# Mutating a nanobody against a DUF3539 protein

The target is a DUF3539 domain-containing protein from Oscillatoriaceae.

Target sequence: MSPPGANVHETTENYLNHPTFGLLYGVCPLQDNQELFTTIYAMRLFFVITYNGVDIHVEPVGRADSRLLIENYLRRLREQGNLQEYKKILCRYQQIFQVKTVAL

Starting nanobody, numbered sequentially along the chain: EVQLVESGGGLVQPGGSLRLSCTASGMISGNNVMGWYRQAPGNQRELAATINSRNYKMYADSVKGRFTISRDKNTVYLQMNSLKPEDTAVYYCHLKLVEDPGDVTEYWGQGTQVTVSS

The predicted pose of the binder on its target:
Amino acid sequence: MSPPGANVHETTENYLNHPTFGLLYGVCPLQDNQELFTTIYAMRLFFVITYNGVDIHVEPVGRADSRLLIENYLRRLREQGNLQEYKKILCRYQQIFQVKTVAL
Amino acid sequence: EVQLVESGGGLVQPGGSLRLSCTASGMISGNNVMGWYRQAPGNQRELAATINSRNYKMYADSVKGRFTISRDKNTVYLQMNSLKPEDTAVYYCHLKLVEDPGDVTEYWGQGTQVTVSS
């Protein structure tokens, strides 16, 4: 079943198989060439992944900093009126941090 | 419903090279991660190299600079240079199909032996 609203879509979800930590799930973009990732099952470890052409750089990031990064992105989406992406990222945020509701 | 067929293993002298290939039969759609795991006798299976659907690559530290993974559609290749006896293992092609974070399906090849004689 295809998700509605995605254009080049399905490729907006990004996965990497880390040699040590297993499958990583792309949570949200940060800057032009950076994305935040988390471990797929426990969602306790976080990484900022920086793209340089086909090469990638992986940098661990603490849970509290990761939460702030996602919250900042959510705030920007709301300010831009991008409600479809906002709802998608908010669902991820709630799942990762086990919050039931919170509008930003 | 997906089958992975590996080829390219064999016996090689230290310092030599081998190229493994793996073709996925069947439909691969959406998000996926392909790569190579290896297992030496008595050891746990470990990830050697991996590539995702956006062509981003990751390597185990033990093979960085010596192994290169690449992909052409449903076929993944592993170029192994400067081979060492410690690279001796069965190499397994691996595919993860991800429909969403909670729905991951894994497929494994039957394995191909790489032996680096001392």

All structures and binding outcomes here are computed, not measured.

## 1. Asn31Val + Thr50Gln

In the starting nanobody, the first reference, Asn31 of CDR1 rests against target Glu13 and Tyr15, and Thr50 of CDR2 against target Asn17. With both mutations, predicted affinity falls far below the reference. No reliable pose emerges, and the loss cannot be assigned to either mutation.

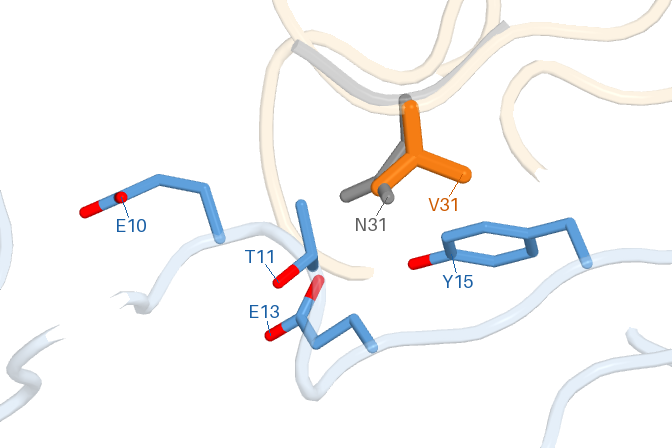
Asn31Val laid onto the reference pose near target Glu10, Thr11, Glu13 and Tyr15, with the old side chain gray, the new one orange and target residues blue. The close-ups each come from a single predicted structure, whose polar contacts are dashed; the text follows the consensus of the predictions, so the two can differ.

## 2. Arg54Trp + Val98Gln

Arg54 of CDR2 touches target Asn14, and Val98 of CDR3 touches target Tyr15. On this prediction, the pair would make binding much weaker. The model cannot place the variant with confidence; lost charge, added bulk or a polar group beside the tyrosine could each contribute.

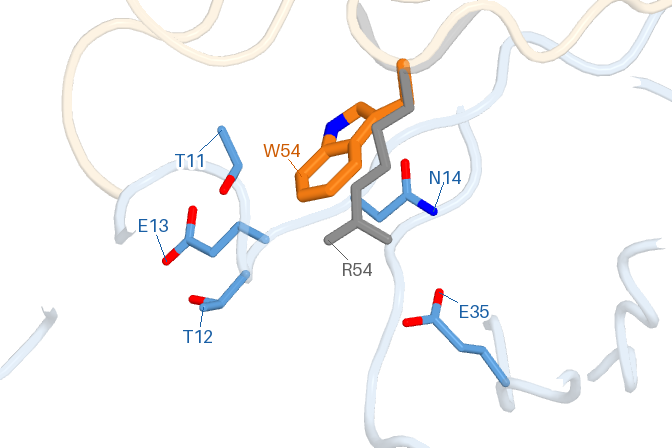
Arg54Trp laid onto the reference pose near target Thr12, Asn14 and Glu35.

## 3. Val33Met

Val33 of CDR1 lies against target Tyr15 and Asn17. For predicted binding, methionine here is detrimental. It also reaches target Leu16 and Leu23, but binder Val104 loses its contact with that Leu23, suggesting that the longer side chain displaces a neighbor.

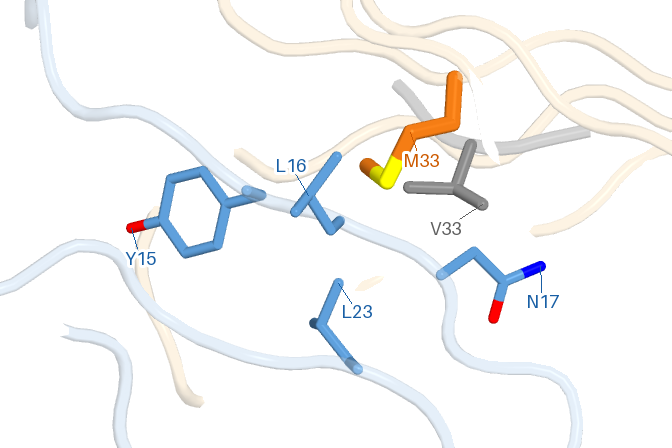
Val33Met with target Tyr15, Leu16, Asn17 and Leu23.

## 4. Arg54Gly

This mutation removes the binder side chain that meets target Asn14. If it is introduced, the computed verdict for binding is impairment. The pose is uncertain, though lost packing or a more flexible loop is a plausible cause.

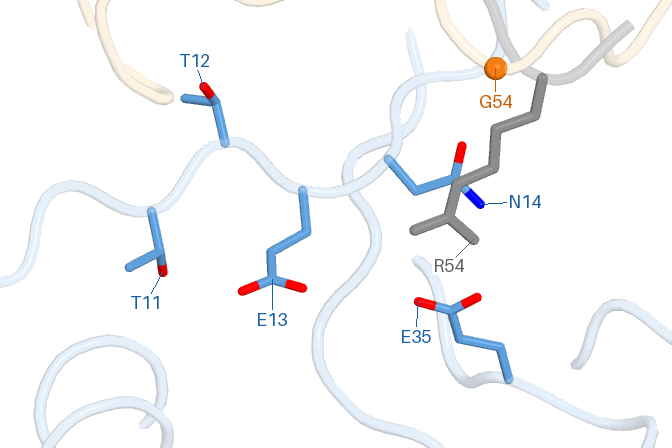
Arg54Gly with target Thr12, Asn14 and Glu35.

## 5. Thr50Gln + Lys96Ser

Binder Thr50 touches target Asn17, while Lys96 of CDR3 hydrogen-bonds to the same residue and leans on target Leu23. Binding-wise, the variant is predicted to be improved, and it becomes the reference.

Gln50 keeps the packing and adds a hydrogen bond to the backbone of target Asn17, while Ser96 only grazes target Asn17 and Leu23. Binder Tyr37 and Leu47 lose their contacts with target Asn17, and binder Met58 leaves target His18. The longer residue at 50 and the shorter one at 96 may complement each other, but this trial cannot separate them.

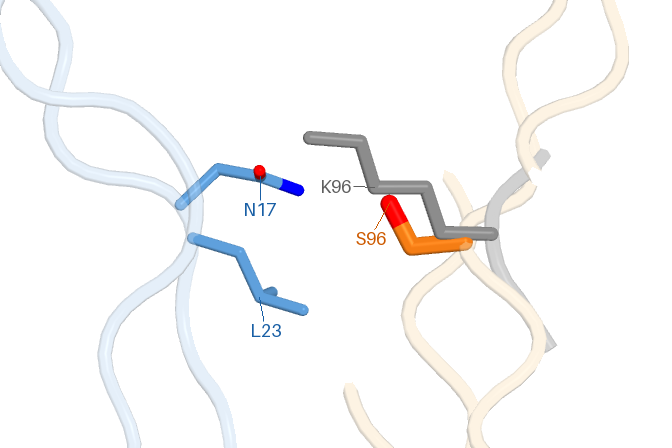
Lys96Ser with target Asn17 and Leu23.

## 6. Arg54Lys

Binder Arg54 now contacts target Thr12 and Asn14 and forms a salt bridge with target Glu35. With lysine, predicted affinity is about retained, and the reference stands. The packing survives without the bridge, so a long, positively charged side chain may be enough.

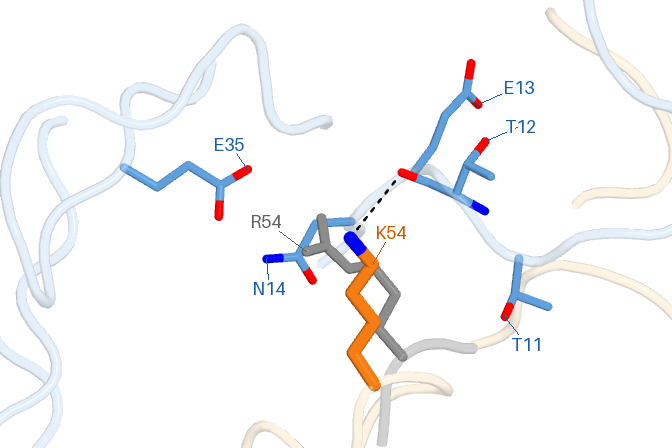
Arg54Lys with target Thr12, Asn14 and Glu35.

## 7. Val98Ala + Pro101Ala

In CDR3, Val98 sits against target Tyr15, and Pro101 brushes target Glu13, Tyr15, Tyr25 and Ile40. On this prediction, the two alanines would weaken binding greatly. No dependable pose results. Reduced hydrophobic contact, loss of proline's rigidity, or both may be responsible.

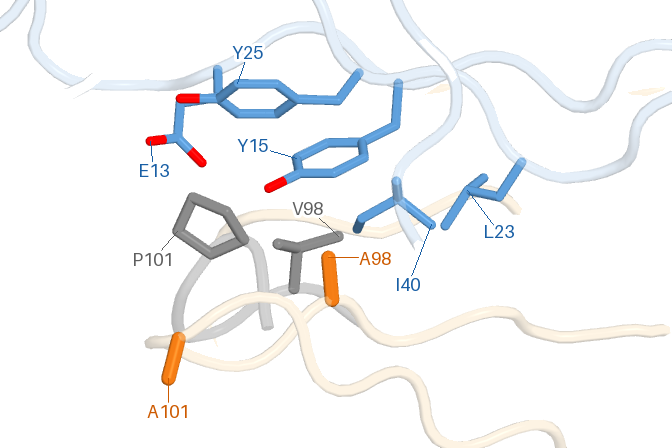
Val98Ala + Pro101Ala with target Glu13, Tyr15, Leu23, Tyr25 and Ile40.

## 8. Val104Trp

Val104 of CDR3 touches target Leu23. For modelled binding, tryptophan is roughly neutral and is not kept. It extends to target Ile40 and Tyr41, and binder Ser96 and Pro101 settle against target Leu23 and Ile40 respectively, while binder Arg54 loses its salt bridge. Extra contact on this patch seems to bring little net benefit.

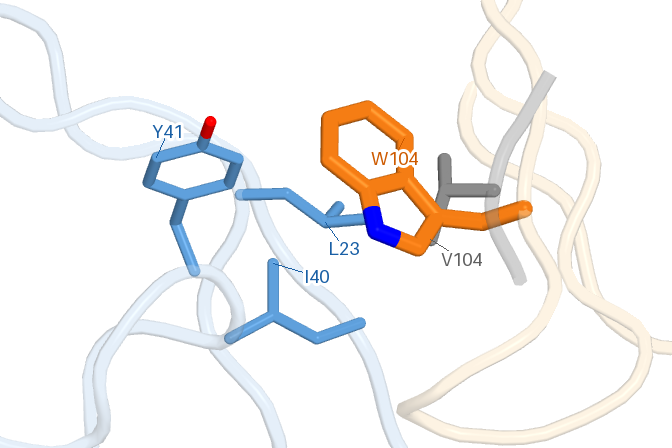
Val104Trp with target Leu23, Ile40 and Tyr41.

## 9. Arg54Ser

Binder Arg54 spans target Thr12, Asn14 and Glu35. If serine is introduced, the expected result is impaired binding. Ser54 hydrogen-bonds to target Asn14 but gives up the other contacts, and binder Asn52 loses its own bond to that asparagine. Together with the glycine and lysine results, this suggests a need for length, positive charge or both.

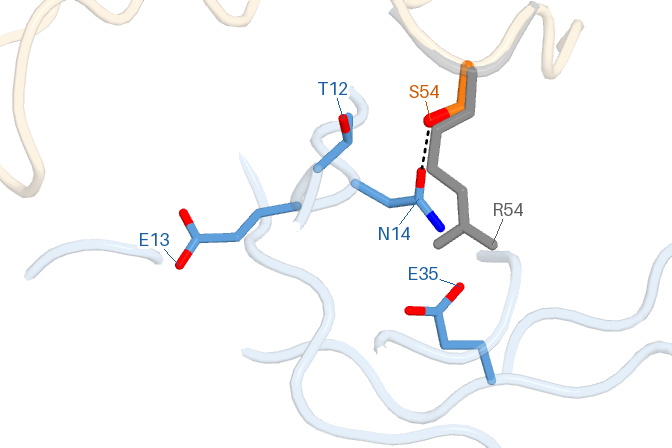
Arg54Ser with target Thr12, Glu13, Asn14 and Glu35.

## 10. Asn31Val

Binder Asn31 contacts target Glu13 and Tyr15. In predicted binding, the valine variant is improved, and it becomes the reference. Val31 touches only target Tyr15, so the contacts do not readily explain the gain.

This design differs from the trial 1 variant only by Lys96Ser, which therefore matters greatly in this background. Perhaps binder Gln50 and Lys96 compete for room around target Asn17.

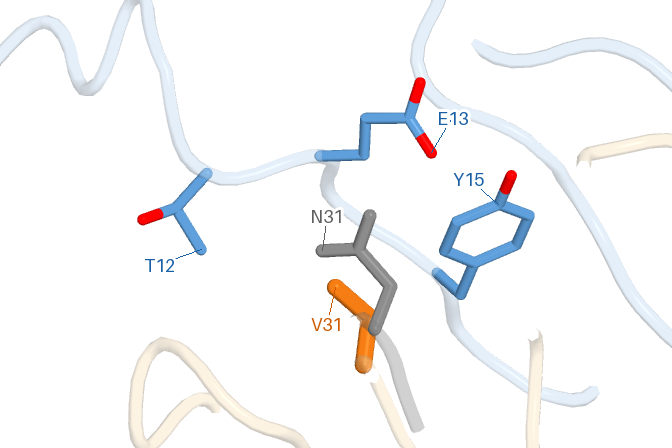
Asn31Val with target Thr12, Glu13 and Tyr15.

## 11. Val31Glu + Tyr56Trp

Binder Val31 meets target Tyr15, and Tyr56 of CDR2 lies on target Leu16, Tyr51 and Ile56. Predicted affinity improves over the reference, and both mutations are carried forward.

Glu31 touches target Glu13 as well as Tyr15. Trp56 keeps the tyrosine's partners and adds target Asn33, Phe37 and Ile49. The larger ring plausibly fills this mostly hydrophobic patch better, although no variant isolates its contribution.

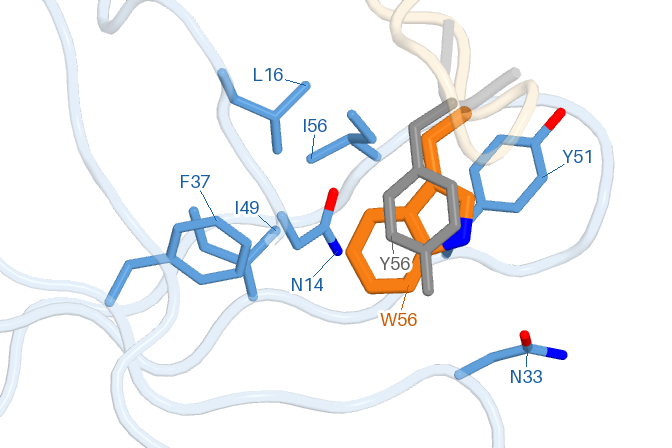
Tyr56Trp with target Leu16, Asn33, Phe37, Ile49, Tyr51 and Ile56.

## 12. Glu31Asp

Binder Glu31 rests on target Glu13 and Tyr15. For computed binding, shortening it is about neutral, so glutamate stays. Asp31 adds contact with target Thr12 and a hydrogen bond to the backbone of target Glu13, a bond that may merely replace one to water.

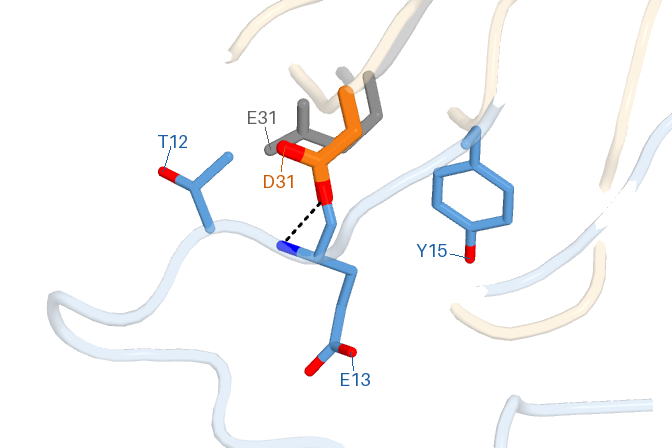
Glu31Asp with target Thr12, Glu13 and Tyr15.

## 13. Asn52Trp + Trp56His

Asn52 of CDR2 hydrogen-bonds to target Asn14 and the backbone of target Tyr15, and touches target Leu16; binder Trp56 covers the hydrophobic patch. If both mutations are introduced, the predicted verdict is severe impairment. No trustworthy pose is found. Tryptophan probably cannot reproduce asparagine's bonds, and histidine offers less nonpolar surface, but their shares are unknown.

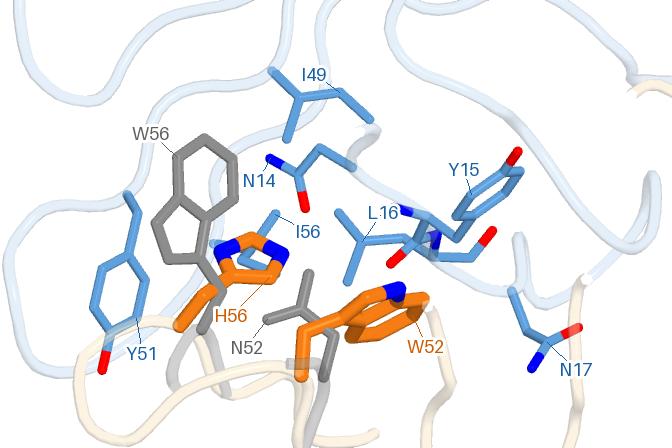
Asn52Trp + Trp56His laid onto the reference pose near target Asn14, Tyr15, Leu16, Ile49, Tyr51 and Ile56.

## 14. Arg54Gly + Pro101Asp

Binder Arg54 now hydrogen-bonds to target Thr12, touches target Asn14 and pairs with target Glu35, while binder Pro101 skims target Glu13 and Tyr15. Binding-wise, the variant is predicted to be greatly impaired, and its pose is unresolved. Glycine alone is unfavorable in trial 4, and aspartate may add repulsion from target Glu13 or loosen CDR3.

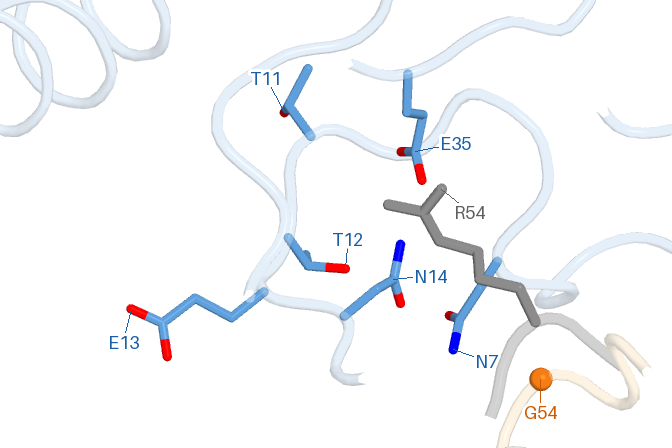
Arg54Gly with target Thr12, Glu13, Asn14 and Glu35.

## 15. Lys57Thr

Lys57 of CDR2 makes a backbone-to-backbone hydrogen bond with target Ile56. With threonine, predicted affinity is essentially retained, and the reference stands. Thr57 preserves that bond, which may explain the tolerance. Its new hydrogen bonds to target Tyr51 and the backbone of target Val54 bring no evident gain.

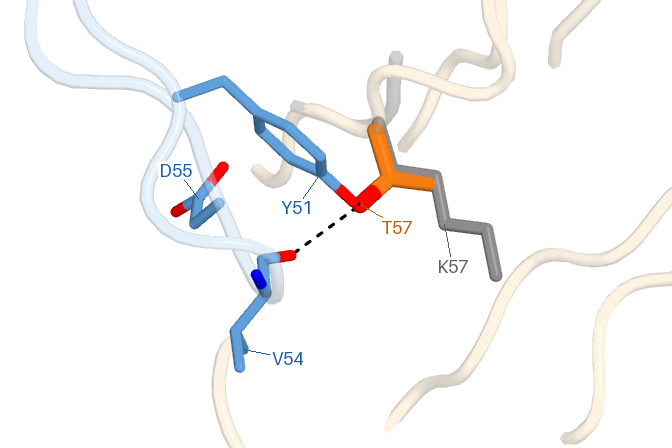
Lys57Thr with target Tyr51, Val54 and Asp55.

## 16. Lys57Glu + His94Tyr

Binder Lys57 holds target Ile56 through the backbone, and His94 of CDR3 lightly touches target Asn17. On this prediction, the pair would make binding far weaker. There is no reliable pose to inspect. Glutamate might repel target Asp55, or tyrosine might crowd the space around target Asn17.

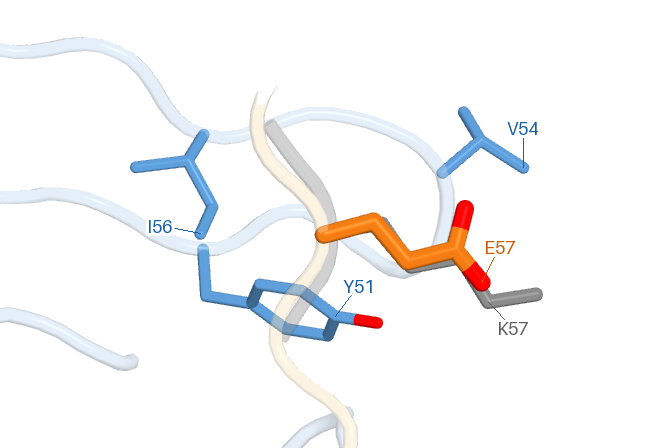
Lys57Glu with target Tyr51, Val54 and Ile56.

## What this target wants from a binder

The best design is that of trial 11, carrying Asn31Glu + Thr50Gln + Tyr56Trp + Lys96Ser. It is predicted to bind far better than the starting nanobody.

Final sequence: EVQLVESGGGLVQPGGSLRLSCTASGMISGENVMGWYRQAPGNQRELAAQINSRNWKMYADSVKGRFTISRDKNTVYLQMNSLKPEDTAVYYCHLSLVEDPGDVTEYWGQGTQVTVSS

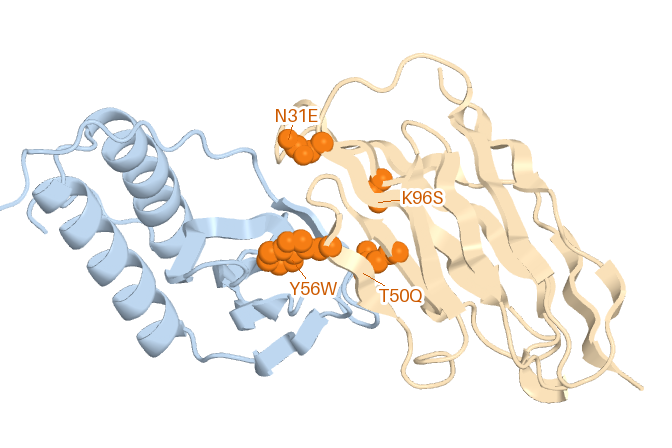
The final complex, with the target pale blue, the binder pale orange and side chains that differ from the start as orange spheres.

The predictions favor an interface carried mainly by CDR2. Binder Gln50 and Asn52 hydrogen-bond to the target strand running from Asn14 to Asn17, and Gln50 fares best with a small partner at 96, where serine bonds to target Asn17 in the final model. Binder position 54 favors a long, positive side chain, arginine or lysine. A large aromatic at 56 appears to suit the target's hydrophobic patch, though tryptophan is tested only alongside another mutation.

Nearby, the backbones of binder Asn55, Lys57 and Tyr59 bond to target Tyr51, Ile56 and Asp55 respectively, and framework Lys64 forms a salt bridge with that aspartate. Binder Val33 and Val98 supply compact nonpolar contact with target Tyr15, while positions 31, 57 and 104 allow some variety.

The predictions disfavor a short residue at binder position 54, methionine at 33, and keeping Lys96 alongside Val31 and Gln50. Paired mutations also caution, less specifically, against bulk at 52, 54 or 94, histidine at 56, an acid at 57, and replacing Val98 or Pro101. Added contacts alone do not ensure better predicted binding, and a mutation that fails in one combination can succeed in another.